How does an antibody hold a site that is both greasy and charged? On the biliverdin-producing heme oxygenase from Sphingomonadales, the site was a largely helical pocket, lined with nonpolar side chains and glycines and rimmed by arginines and aspartates. A binder had to fill the one without stranding the charges of the other. Every structure and binding effect here came from computation, and none was measured.

The target: MIAPSSARQALRRQTASDHDRVDQAYSTFDLRSRAGYRAFLRAQADPFLAVEAAIDRFDPAAILPDWPTRRRADLLREDLSDLGEPEPDPALLEIGAAERALGAIYVLEGSRLGGAMLARSVPPDLPGRFIRSTPAPQRWRTLIGLLDEHLVTPMQRDAAVDAAKEVFALFANSAERQKRTNDVE

The starting antibody Fv: VH: QVQLVQSGPEVKKPGASVKVSCKASGYTFTKYDISWVRQAPGQGLEWLGWINPKTGNKNYAQKFQGRVTMTTDTSTSTASMELRSLRSDDTAVYYCAREKGVFSFFGDRASVWYSDPWGQGTLVTVSS VL: DIQMTQSPVSLSASVGDRVTITCRASQSILRYLNWYQQKPGRAPKLLIYYASTLHTGGPSRFSGRGSETEFSLTISSLQPEDFATYYCQQELGLTATFGQGTKLEIK

In silico complex, binder last:
């Protein structure tokens, strides 16, 4: 039997349309302006904080021991506060399995790399703790290795894919709501 | 149809300054960064820095900190690079390029800045 | 600063040959690597971005691969117009660095 493609490849392929939706929703924020950047961060606030808190409550230490070093919630809250945004009120989410936690972590850690590349568009006088958080290639490499270690069977991979799709949808929905608010204003 | 057209060749003495301009057309100037790269005769490409025309955000290569200034004029869609305290080893063709990228917010996709298109180049000769 | 080292520095090949040029980074740059082609007297032209994505309109005989610190550009069947100098470039974060170039000449 030929070994299946990596868990990373399965996640990438099976969430491609979900990823497209999120990229389309977030691509319309003009990061070069204060208003656009504020809206960009605001669109992430509820989904990012809800998902990170859910991962914390799941406590993924057995499968990702360095998870505490990957948190960015405080950085996002500080940037929003500096921009004068109200304190976020994220929904309570549950992660019921390790494979689902890995799917969620995959999405959040992927957003770190994308954010770092976008950071040079942001005006230098605006708070950038969240978007400029340092890329960590070693942390990313560790994560994709753990995906292959823990997502071996099709059922395990499907659980991670389903969680990743749900997280992408949370981000896309939030961005779409934020754009409607901005259009009215 | 996107074009970057640079100013003409310059001949300078050591210690002088040079300003190379780069006029953009065929796209919304403030939507993309401009980078500057040089190439000494017979040598490879050397990055000098980039500038964001909308925000003024910029970053210079460490080697050129203190000697280079990059500016833009959005009313004329023109980027400029000034290099001061010229030395003979500053003799090079200087290029501007539009920085473009396809960015996925979620980074397991193609997310990268790249230079496309490039200006035609401006030869700067520094000789006594 | 991240150093980019290309090899070989120059290469002679015949039309129809398969050619591979390598690029090594002094530290991981993930996949944030571009390839440019430059013909004599001309400005460089983007060929491949993000390690492996061929720029629109580029010939399909060009392919890129690699990640982290080891990258390569392959020309599957060399054509006369492919004789040029090729540069890799890292573009991680706020800075960029070019390799020293690989000159591809006709044998």
């Amino acid at each position: 039997m030929i070994a299946p493609s990596s868990a990373r490849q399965a996640l990438r392929r099976q969430t491609a349309s979900d990823h497209d939706r999120v990229d389309q929703a977030y691509s319309t924020f003009d990061l070069r302006s204060r208003a656009g950047y504020r809206a960009f961060l605001r669109a992430q606030a509820d989904p990012f904080l809800a998902v990170e808190a859910a991962i914390d409550r799941f406590d993924p230490a057995a499968i990702l021991p360095d998870w505490p070093t990957r948190r960015r919630a405080d950085l996002l809250r500080e940037d929003l506060s500096d921009l004068g945004e109200p304190e976020p009120d994220p929904a309570l989410l549950e992660i019921g399995a390790a494979e689902r936690a890995l799917g969620a972590i995959y999405v959040l850690e992927g957003s770190r790399l994308g954010g770092a590349m976008l950071a040079r568009s942001v005006p230098p006088d605006l708070p950038g703790r969240f978007i400029r958080s340092t890329p960590a290639p070693q942390r990313w490499r560790t994560l994709i290795g753990l995906l292959d270690e823990h997502l071996v069977t099709p059922m395990q991979r499907d659980a991670a894919v389903d969680a990743a799709k749900e997280v992408f949808a949370l981000f896309a929905n939030s961005a779409e709501r934020q754009k409607r608010t901005n259009d009215v204003e | 149809q996107v074009q970057l057209v640079q100013s003409g060749p310059e001949v300078k003495k050591p210690g002088a300054s040079v300003k190379v301009s780069c006029k953009a057309s065929g796209y919304t100037f403030t939507k993309y960064d401009i980078s500057w790269v040089r190439q000494a005769p017979g040598q490879g490409l050397e990055w000098l820095g980039w500038i964001n025309p909308k925000t003024g955000n910029k970053n210079y290569a460490q080697k050129f900190q203190g000697r280079v200034t990059m500016t833009t004029d959005t009313s004329t869609s023109t980027a400029s690079m000034e290099l001061r305290s010229l030395r003979s080893d500053d003799t090079a063709v200087y290029y501007c390029a539009r920085e473009k990228g396809v960015f996925s917010f979620f980074g397991d996709r193609a997310s990268v800045w790249y230079s496309d298109p490039w200006g035609q180049g401006t030869l700067v000769t520094v000789s006594s | 600063d991240i150093q980019m080292t290309q090899s070989p520095v120059s290469l002679s090949a015949s039309v129809g040959d398969r050619v591979t040029i390598t690029c090594r980074a002094s530290q991981s740059i993930l996949r944030y690597l571009n390839w440019y082609q430059q013909k004599p007297g001309r400005a460089p032209k983007l060929l491949i971005y993000y390690a492996s994505t061929l720029h629109t309109g580029g010939p399909s005989r060009f392919s890129g691969r690699g990640s982290e610190t080891e990258f390569s550009l392959t020309i599957s069947s060399l054509q006369p117009e492919d004789f040029a100098t090729y540069y890799c470039q890292q573009e991680l974060g706020l800075t960029a660095t070019f390799g020293q170039g690989t000159k591809l000449e006709i044998k």

Numbering runs sequentially along each chain; binder residues are marked VH or VL, and unmarked ones are the target's. At the start, CDR-H3 reached into the pocket with VH Phe105 and VH Phe106, while VH Asp33, VH Glu99 and VL Glu91 gathered around Arg120. A script chose the mutations, always building on the running best.

## Step 1: VH 31

We began with VH Lys31 to Thr, in CDR-H1, where the lysine's backbone had hydrogen-bonded to Arg32. After this mutation, the binder was predicted to hold on about as tightly as the starting design, which remained the running best. A backbone bond may care little about the side chain, but the variant's pose was too uncertain to check that.

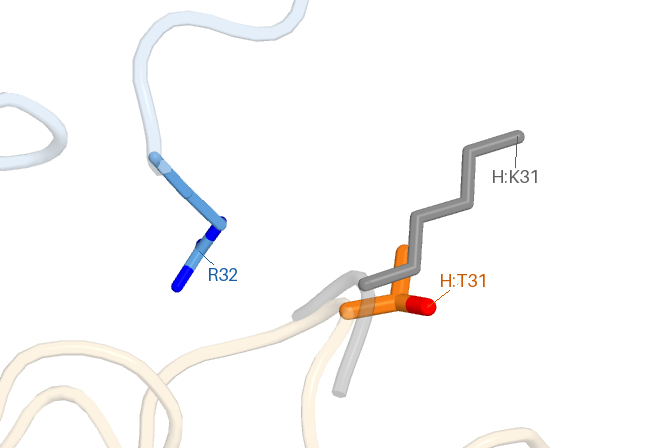
VH Lys31 to Thr near Arg32, with the old side chain gray, the new one orange and the target blue. Dashes in these pictures mark polar contacts in a single prediction; the discussion ignores those that don't recur across predictions.

## Step 2: VH 108 and the light chain

Next came VH Asp108 to Glu, VL Arg31 to Glu, VL Gly93 to Phe and VL Leu94 to Glu. The aspartate had paired with Arg8 and Arg12. VL Arg31 had grazed Arg8, VL Gly93 had brushed Met117 and Arg120, and VL Leu94 had leaned on Arg120.

Once these were made, the modelled grip was tighter, and all four were carried forward. VH Glu108 kept the salt bridges, VL Glu94 stayed against Arg120, VL Glu31 paired with Arg8, and VL Phe93 covered Ala116, Met117 and Pro135. Turning repulsion into attraction and covering a nonpolar patch plausibly both helped, though neither was tested alone.

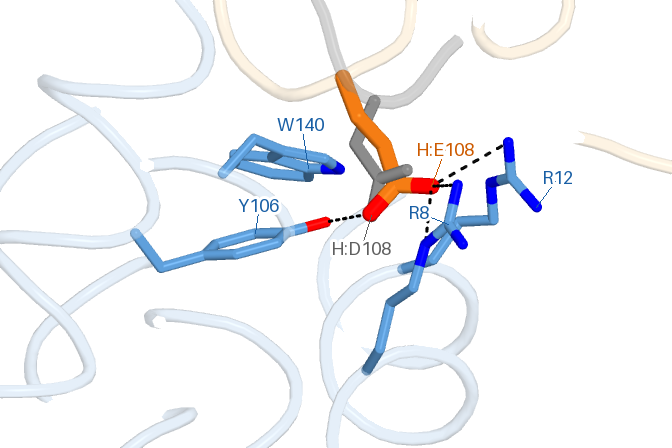
VH Asp108 to Glu among Arg8, Arg12, Tyr106 and Trp140.

## Step 3: VH 105 and 107, VL 31 and 92

This step combined VH Phe105 to Lys, VH Gly107 to Leu, VL Glu31 to Pro and VL Leu92 to His. The phenylalanine had nestled against Phe40, Gln44 and Leu118, and the glutamate had paired with Arg8. The glycine had only skimmed the pocket, and the leucine Met117.

Predicted affinity fell far below the running best, which stood. No reliable pose emerged, so we can only suspect the cost of burying a charge and giving up a salt bridge.

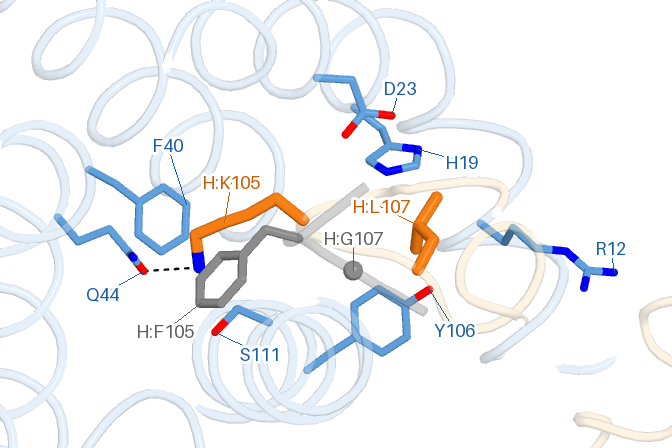
VH Phe105 to Lys and VH Gly107 to Leu, with His19, Asp23, Phe40 and Gln44 among the surrounding residues.

## Step 4: Three aromatic rings

Here we had VH Tyr32 to Phe, VH Trp50 to Tyr and VH Phe105 to Tyr. The old rings had, respectively, grazed Arg32, rested on Arg120 and occupied the pocket. After these mutations, the binder was expected to hold on about as tightly as the running best, and they were left behind. VH Tyr105 added a hydrogen bond to Gln44, but each ring did much the same job as before, which probably explains the tie.

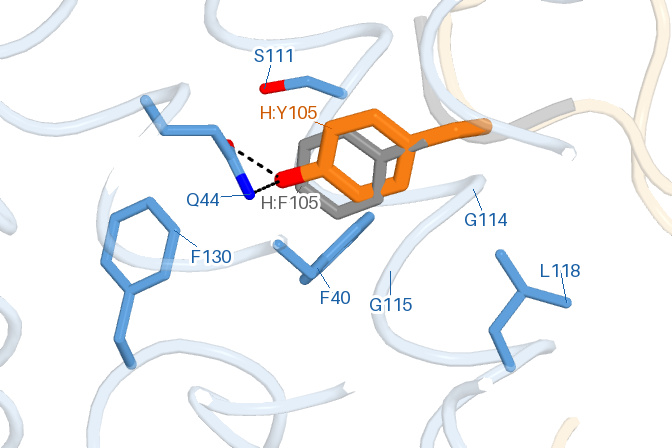
VH Phe105 to Tyr beside Phe40, Gln44, Ser111 and Leu118.

## Step 5: VH 31 and 111

VH Lys31 to Asp came with VH Ser111 to Arg. The lysine's backbone had bonded to Arg32, and the serine had lain lightly against Gly114, Met117 and Leu118. Once both were made, the predicted grip was looser, and the running best stayed. A bulky cation may have suited that nonpolar helix face poorly, but there was no trustworthy pose to show it.

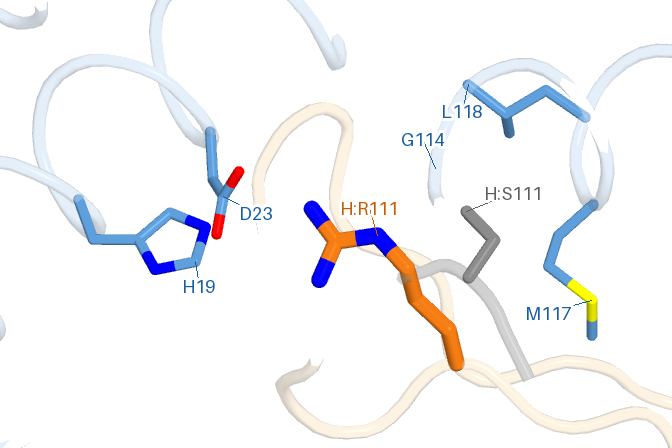
VH Ser111 to Arg near Gly114, Met117 and Leu118.

## Step 6: VH 109

VH Arg109 to Asn changed a CDR-H3 residue that had hydrogen-bonded to Ala16 and His19 and formed a salt bridge with Asp20. Computed affinity roughly matched the running best, which was retained. The asparagine made only glancing contact, so the arginine's bonds were apparently worth little overall, perhaps because water competes well for such groups.

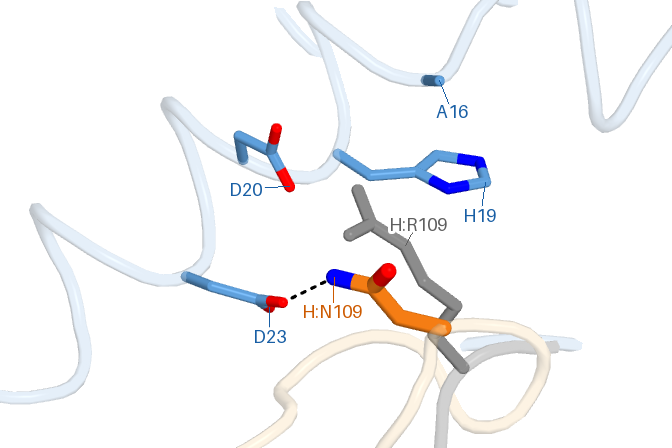
VH Arg109 to Asn beside Ala16, His19, Asp20 and Asp23.

## Step 7: VH 101

VH Gly101 to Leu put a side chain where CDR-H3 had made no lasting contact. After this mutation, the binder was predicted to hold on more tightly, and it became the running best. The leucine settled on Leu118, while VH Phe103 and VH Phe105 picked up contacts with Asp23. This mutation came alone and so earned the credit, most likely by burying nonpolar surface.

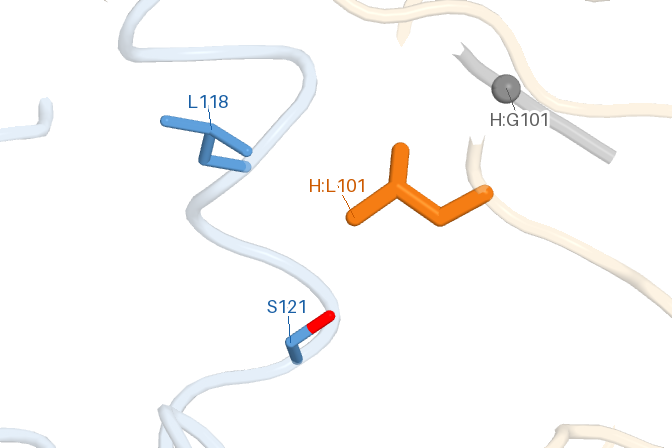
VH Gly101 to Leu next to Leu118 and Ser121.

## Step 8: VH 58 and 109

VH Lys58 to Thr was paired with VH Arg109 to Gly. The lysine had stayed clear of the target, whereas the arginine had lain on His19 and paired with Asp20. Once these were made, the modelled grip tightened, and both were kept.

VH Thr58 remained out of contact, but VH Gly109 and VH Glu108 now made backbone hydrogen bonds with the backbone of Gly110. Since asparagine had changed little, glycine's flexibility may have mattered more than removing the charge, although the threonine's share was unknown.

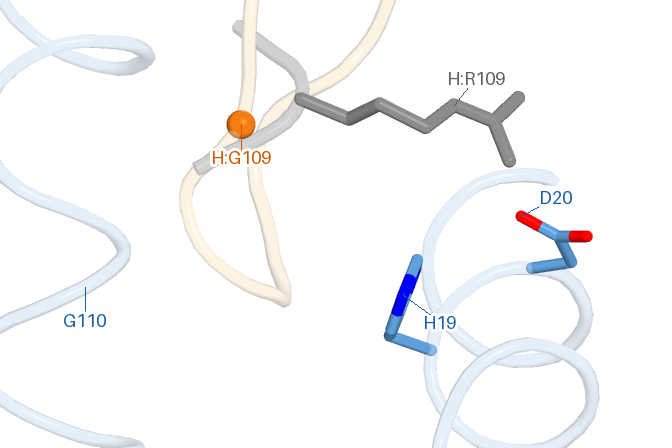
VH Arg109 to Gly near His19, Asp20 and Gly110.

## Step 9: VH 100 and 112

VH Lys100 to Tyr and VH Val112 to Thr altered CDR-H3 residues with no steady target contact. Predicted affinity rose above the running best, and both were carried forward. Neither new side chain engaged the target, though VH Gly109 gained a backbone hydrogen bond to Gly114. The direct contacts did not explain the gain; a change in loop shape is one possibility.

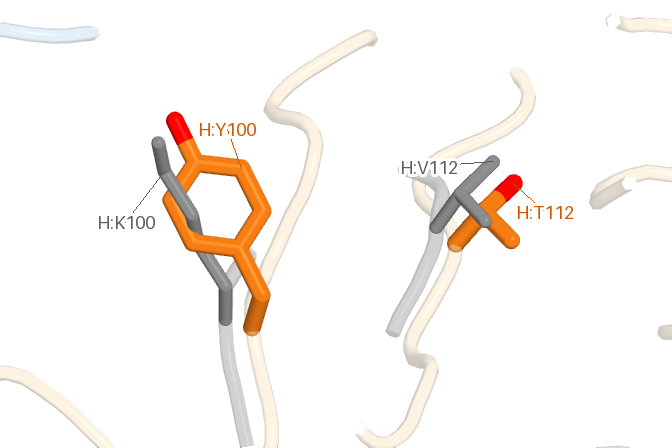
VH Lys100 to Tyr and VH Val112 to Thr, with no target residue close enough to draw.

## Step 10: VH 107, 110 and 111

Then came VH Gly107 to Val, VH Ala110 to Pro and VH Ser111 to Gly. The glycine had skimmed the pocket, the alanine had made no steady contact, and the serine had rested on Leu118. After these mutations, the binder was computed to hold on more tightly, giving a new running best.

VH Val107 fitted against Gly110, Leu113 and Trp140 and bonded backbone to backbone with Gly110. It probably filled a small hollow, while the proline and glycine, both out of contact, may have shaped the loop.

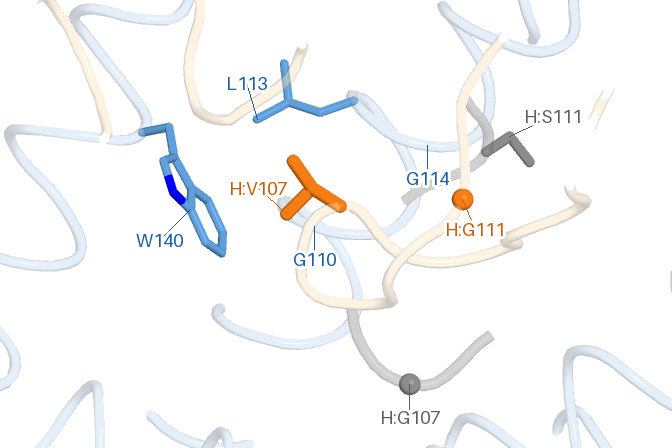
VH Gly107 to Val and VH Ser111 to Gly near Gly110, Leu113, Gly114 and Trp140, with the old binder laid onto the new pose.

## Step 11: VH 33, 52 and 101, VL 31

This step brought VH Asp33 to Gly, VH Asn52 to Phe, VH Leu101 to Pro and VL Glu31 to Lys. The aspartate and asparagine had both bonded to Arg32 and Arg120, the leucine had covered Leu118, and the glutamate had by now paired with Arg12.

Once these were made, the predicted grip was far looser, and the running best stood. VH Phe52 lay against Arg120, but the other new residues lost touch with the target. Abandoned arginines and an uncovered Leu118 probably shared the blame.

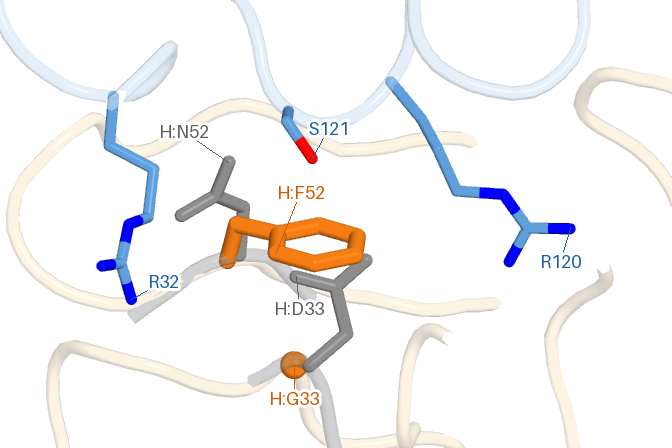
VH Asn52 to Phe and VH Asp33 to Gly beside Arg32, Arg120 and Ser121.

## Step 12: VH 101 and VL 93

VH Leu101 to Ala accompanied VL Phe93 to Tyr. The leucine had met Leu118, and the phenylalanine had spanned Leu113, Ala116, Met117, Pro135 and Pro137. Computed affinity dropped far below the running best, so neither was kept. The alanine fell short of Leu118, and the tyrosine hydrogen-bonded to the Pro135 backbone but left Leu113, Met117 and Pro137. That bond seemed poor payment for the lost nonpolar contact.

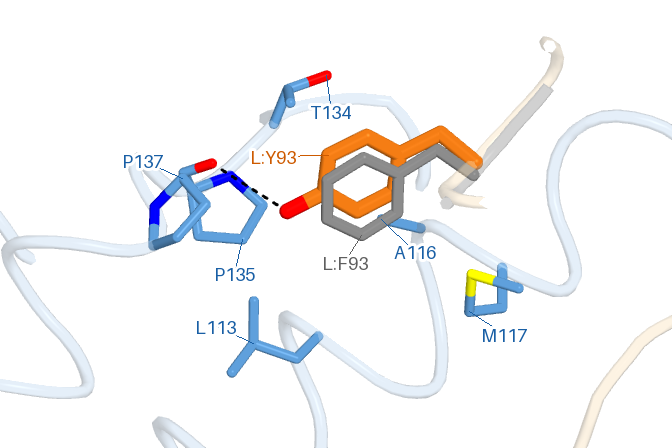
VL Phe93 to Tyr among Leu113, Ala116, Met117, Thr134, Pro135 and Pro137.

## Step 13: VH 105, VL 28 and 30

Here the mutations were VH Phe105 to Leu, VL Ser28 to Lys and VL Leu30 to Trp. The phenylalanine had touched Val22, Tyr26, Gln44, Ser111 and Phe171, the serine had grazed Arg141, and the leucine had sat on Pro137 and Trp140.

After these, the binder was predicted to hold on far more loosely, and they were discarded. VH Leu105 reached Tyr26 and Phe40 but lost Phe171, VL Lys28 sat near the like charge of Arg141, and VL Trp30 traded Trp140 for Leu113. An underfilled pocket and repulsion were both plausible causes.

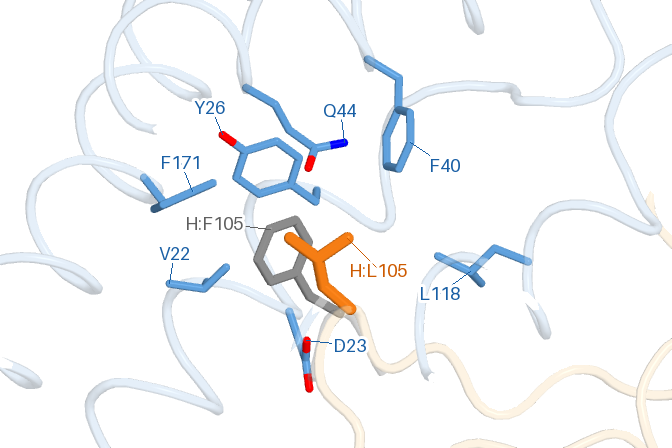
VH Phe105 to Leu amid Val22, Asp23, Tyr26, Phe40 and Phe171.

## Step 14: VH 53, 104 and 105

VH Pro53 to Val joined VH Ser104 to Asp and VH Phe105 to Tyr. The proline had brushed Arg32, the serine had brushed Asp23, and the phenylalanine had filled the pocket. Once these were made, the modelled grip loosened, leaving the running best in place.

The valine lost contact, the tyrosine again bonded to Gln44, and the aspartate bonded to His19 but sat close to Asp23. Because tyrosine had appeared in the tie at step 4, the neighbouring negative charges were the likelier culprit.

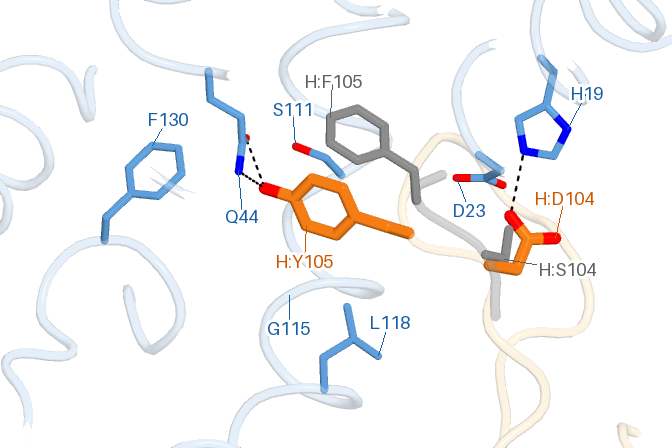
VH Phe105 to Tyr and VH Ser104 to Asp near His19, Asp23, Gln44 and Leu118.

## Step 15: VH 33 and 101

VH Asp33 to Ser and VH Leu101 to Val replaced the partner of Arg32 and Arg120 and the residue covering Leu118. Predicted affinity decreased sharply, and the running best was unchanged. The pose was unreliable, but serine lacks the charge and valine the reach, so the cause may have resembled that in step 11.

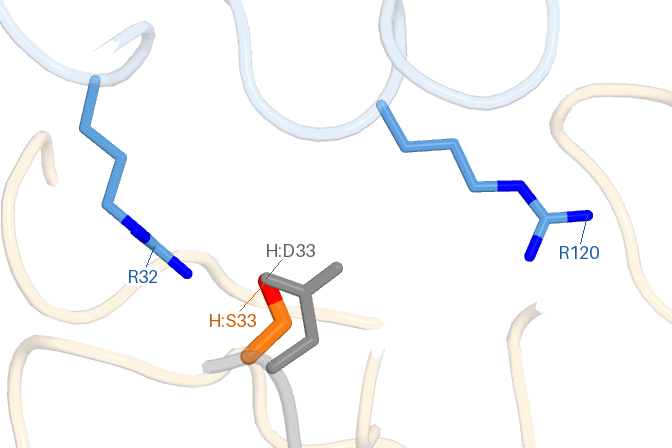
VH Asp33 to Ser beside Arg32 and Arg120.

## Step 16: VH 107 and VL 32

VH Val107 to Ala came with VL Tyr32 to Lys. The valine had fitted against Gly110, Leu113 and Trp140, and the tyrosine against Met117. After these mutations, the binder was expected to hold on more loosely, and neither was adopted. The alanine kept the backbone bond but lost Trp140, and the lysine still touched Met117. A partly emptied hollow or a charge beside methionine could have accounted for it.

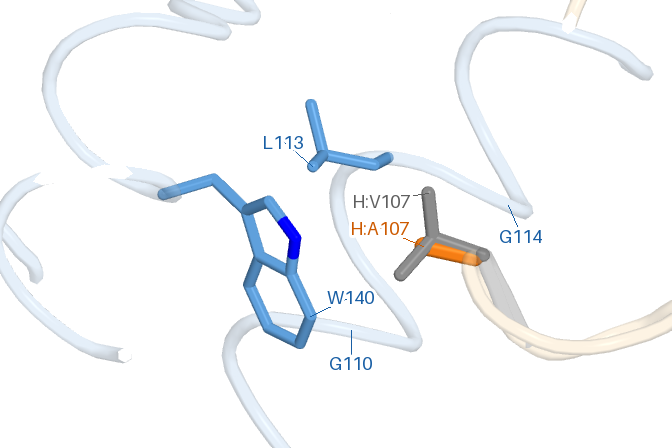
VH Val107 to Ala near Gly110, Leu113, Gly114 and Trp140.

## What the target asked for

The overall best was the design from step 10, predicted to bind far more tightly than the start, with a confidently modelled interface.

Its sequence: VH: QVQLVQSGPEVKKPGASVKVSCKASGYTFTKYDISWVRQAPGQGLEWLGWINPKTGNTNYAQKFQGRVTMTTDTSTSTASMELRSLRSDDTAVYYCAREYLVFSFFVEGPGTWYSDPWGQGTLVTVSS VL: DIQMTQSPVSLSASVGDRVTITCRASQSILEYLNWYQQKPGRAPKLLIYYASTLHTGGPSRFSGRGSETEFSLTISSLQPEDFATYYCQQELFETATFGQGTKLEIK

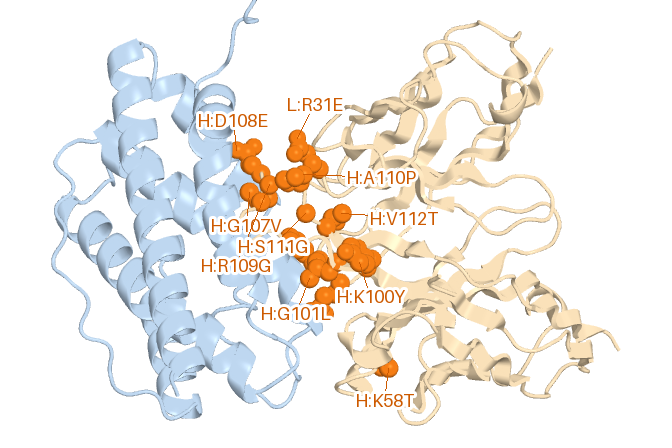
The whole final complex, with the target pale blue, the binder pale orange and side chains that differ from the start as orange spheres.

The predictions favored a CDR-H3 that filled the pocket with nonpolar side chains: aromatic rings at VH 105 and 106, leucine at VH 101 against Leu118, and valine at VH 107 against Trp140. Glycine at VH 109 appeared to let the backbone approach the helix, and phenylalanine at VL 93 covered the patch around Met117. At the rim they favored acids facing arginines: VH Asp33, VH Glu99 and VL Glu91 around Arg120, VH Glu108 and VL Glu31 toward Arg8 and Arg12, and VL Glu68 at Arg141.

Most mutations came in groups, so the warnings remain inferences. The predictions argued against shrinking the nonpolar anchors, putting charge in the pocket, removing the acid at VH 33, and placing an acid beside Asp23 or a base beside Arg141. An added side-chain hydrogen bond was no guarantee of tighter predicted binding; close nonpolar fit and matched charge were the better guides.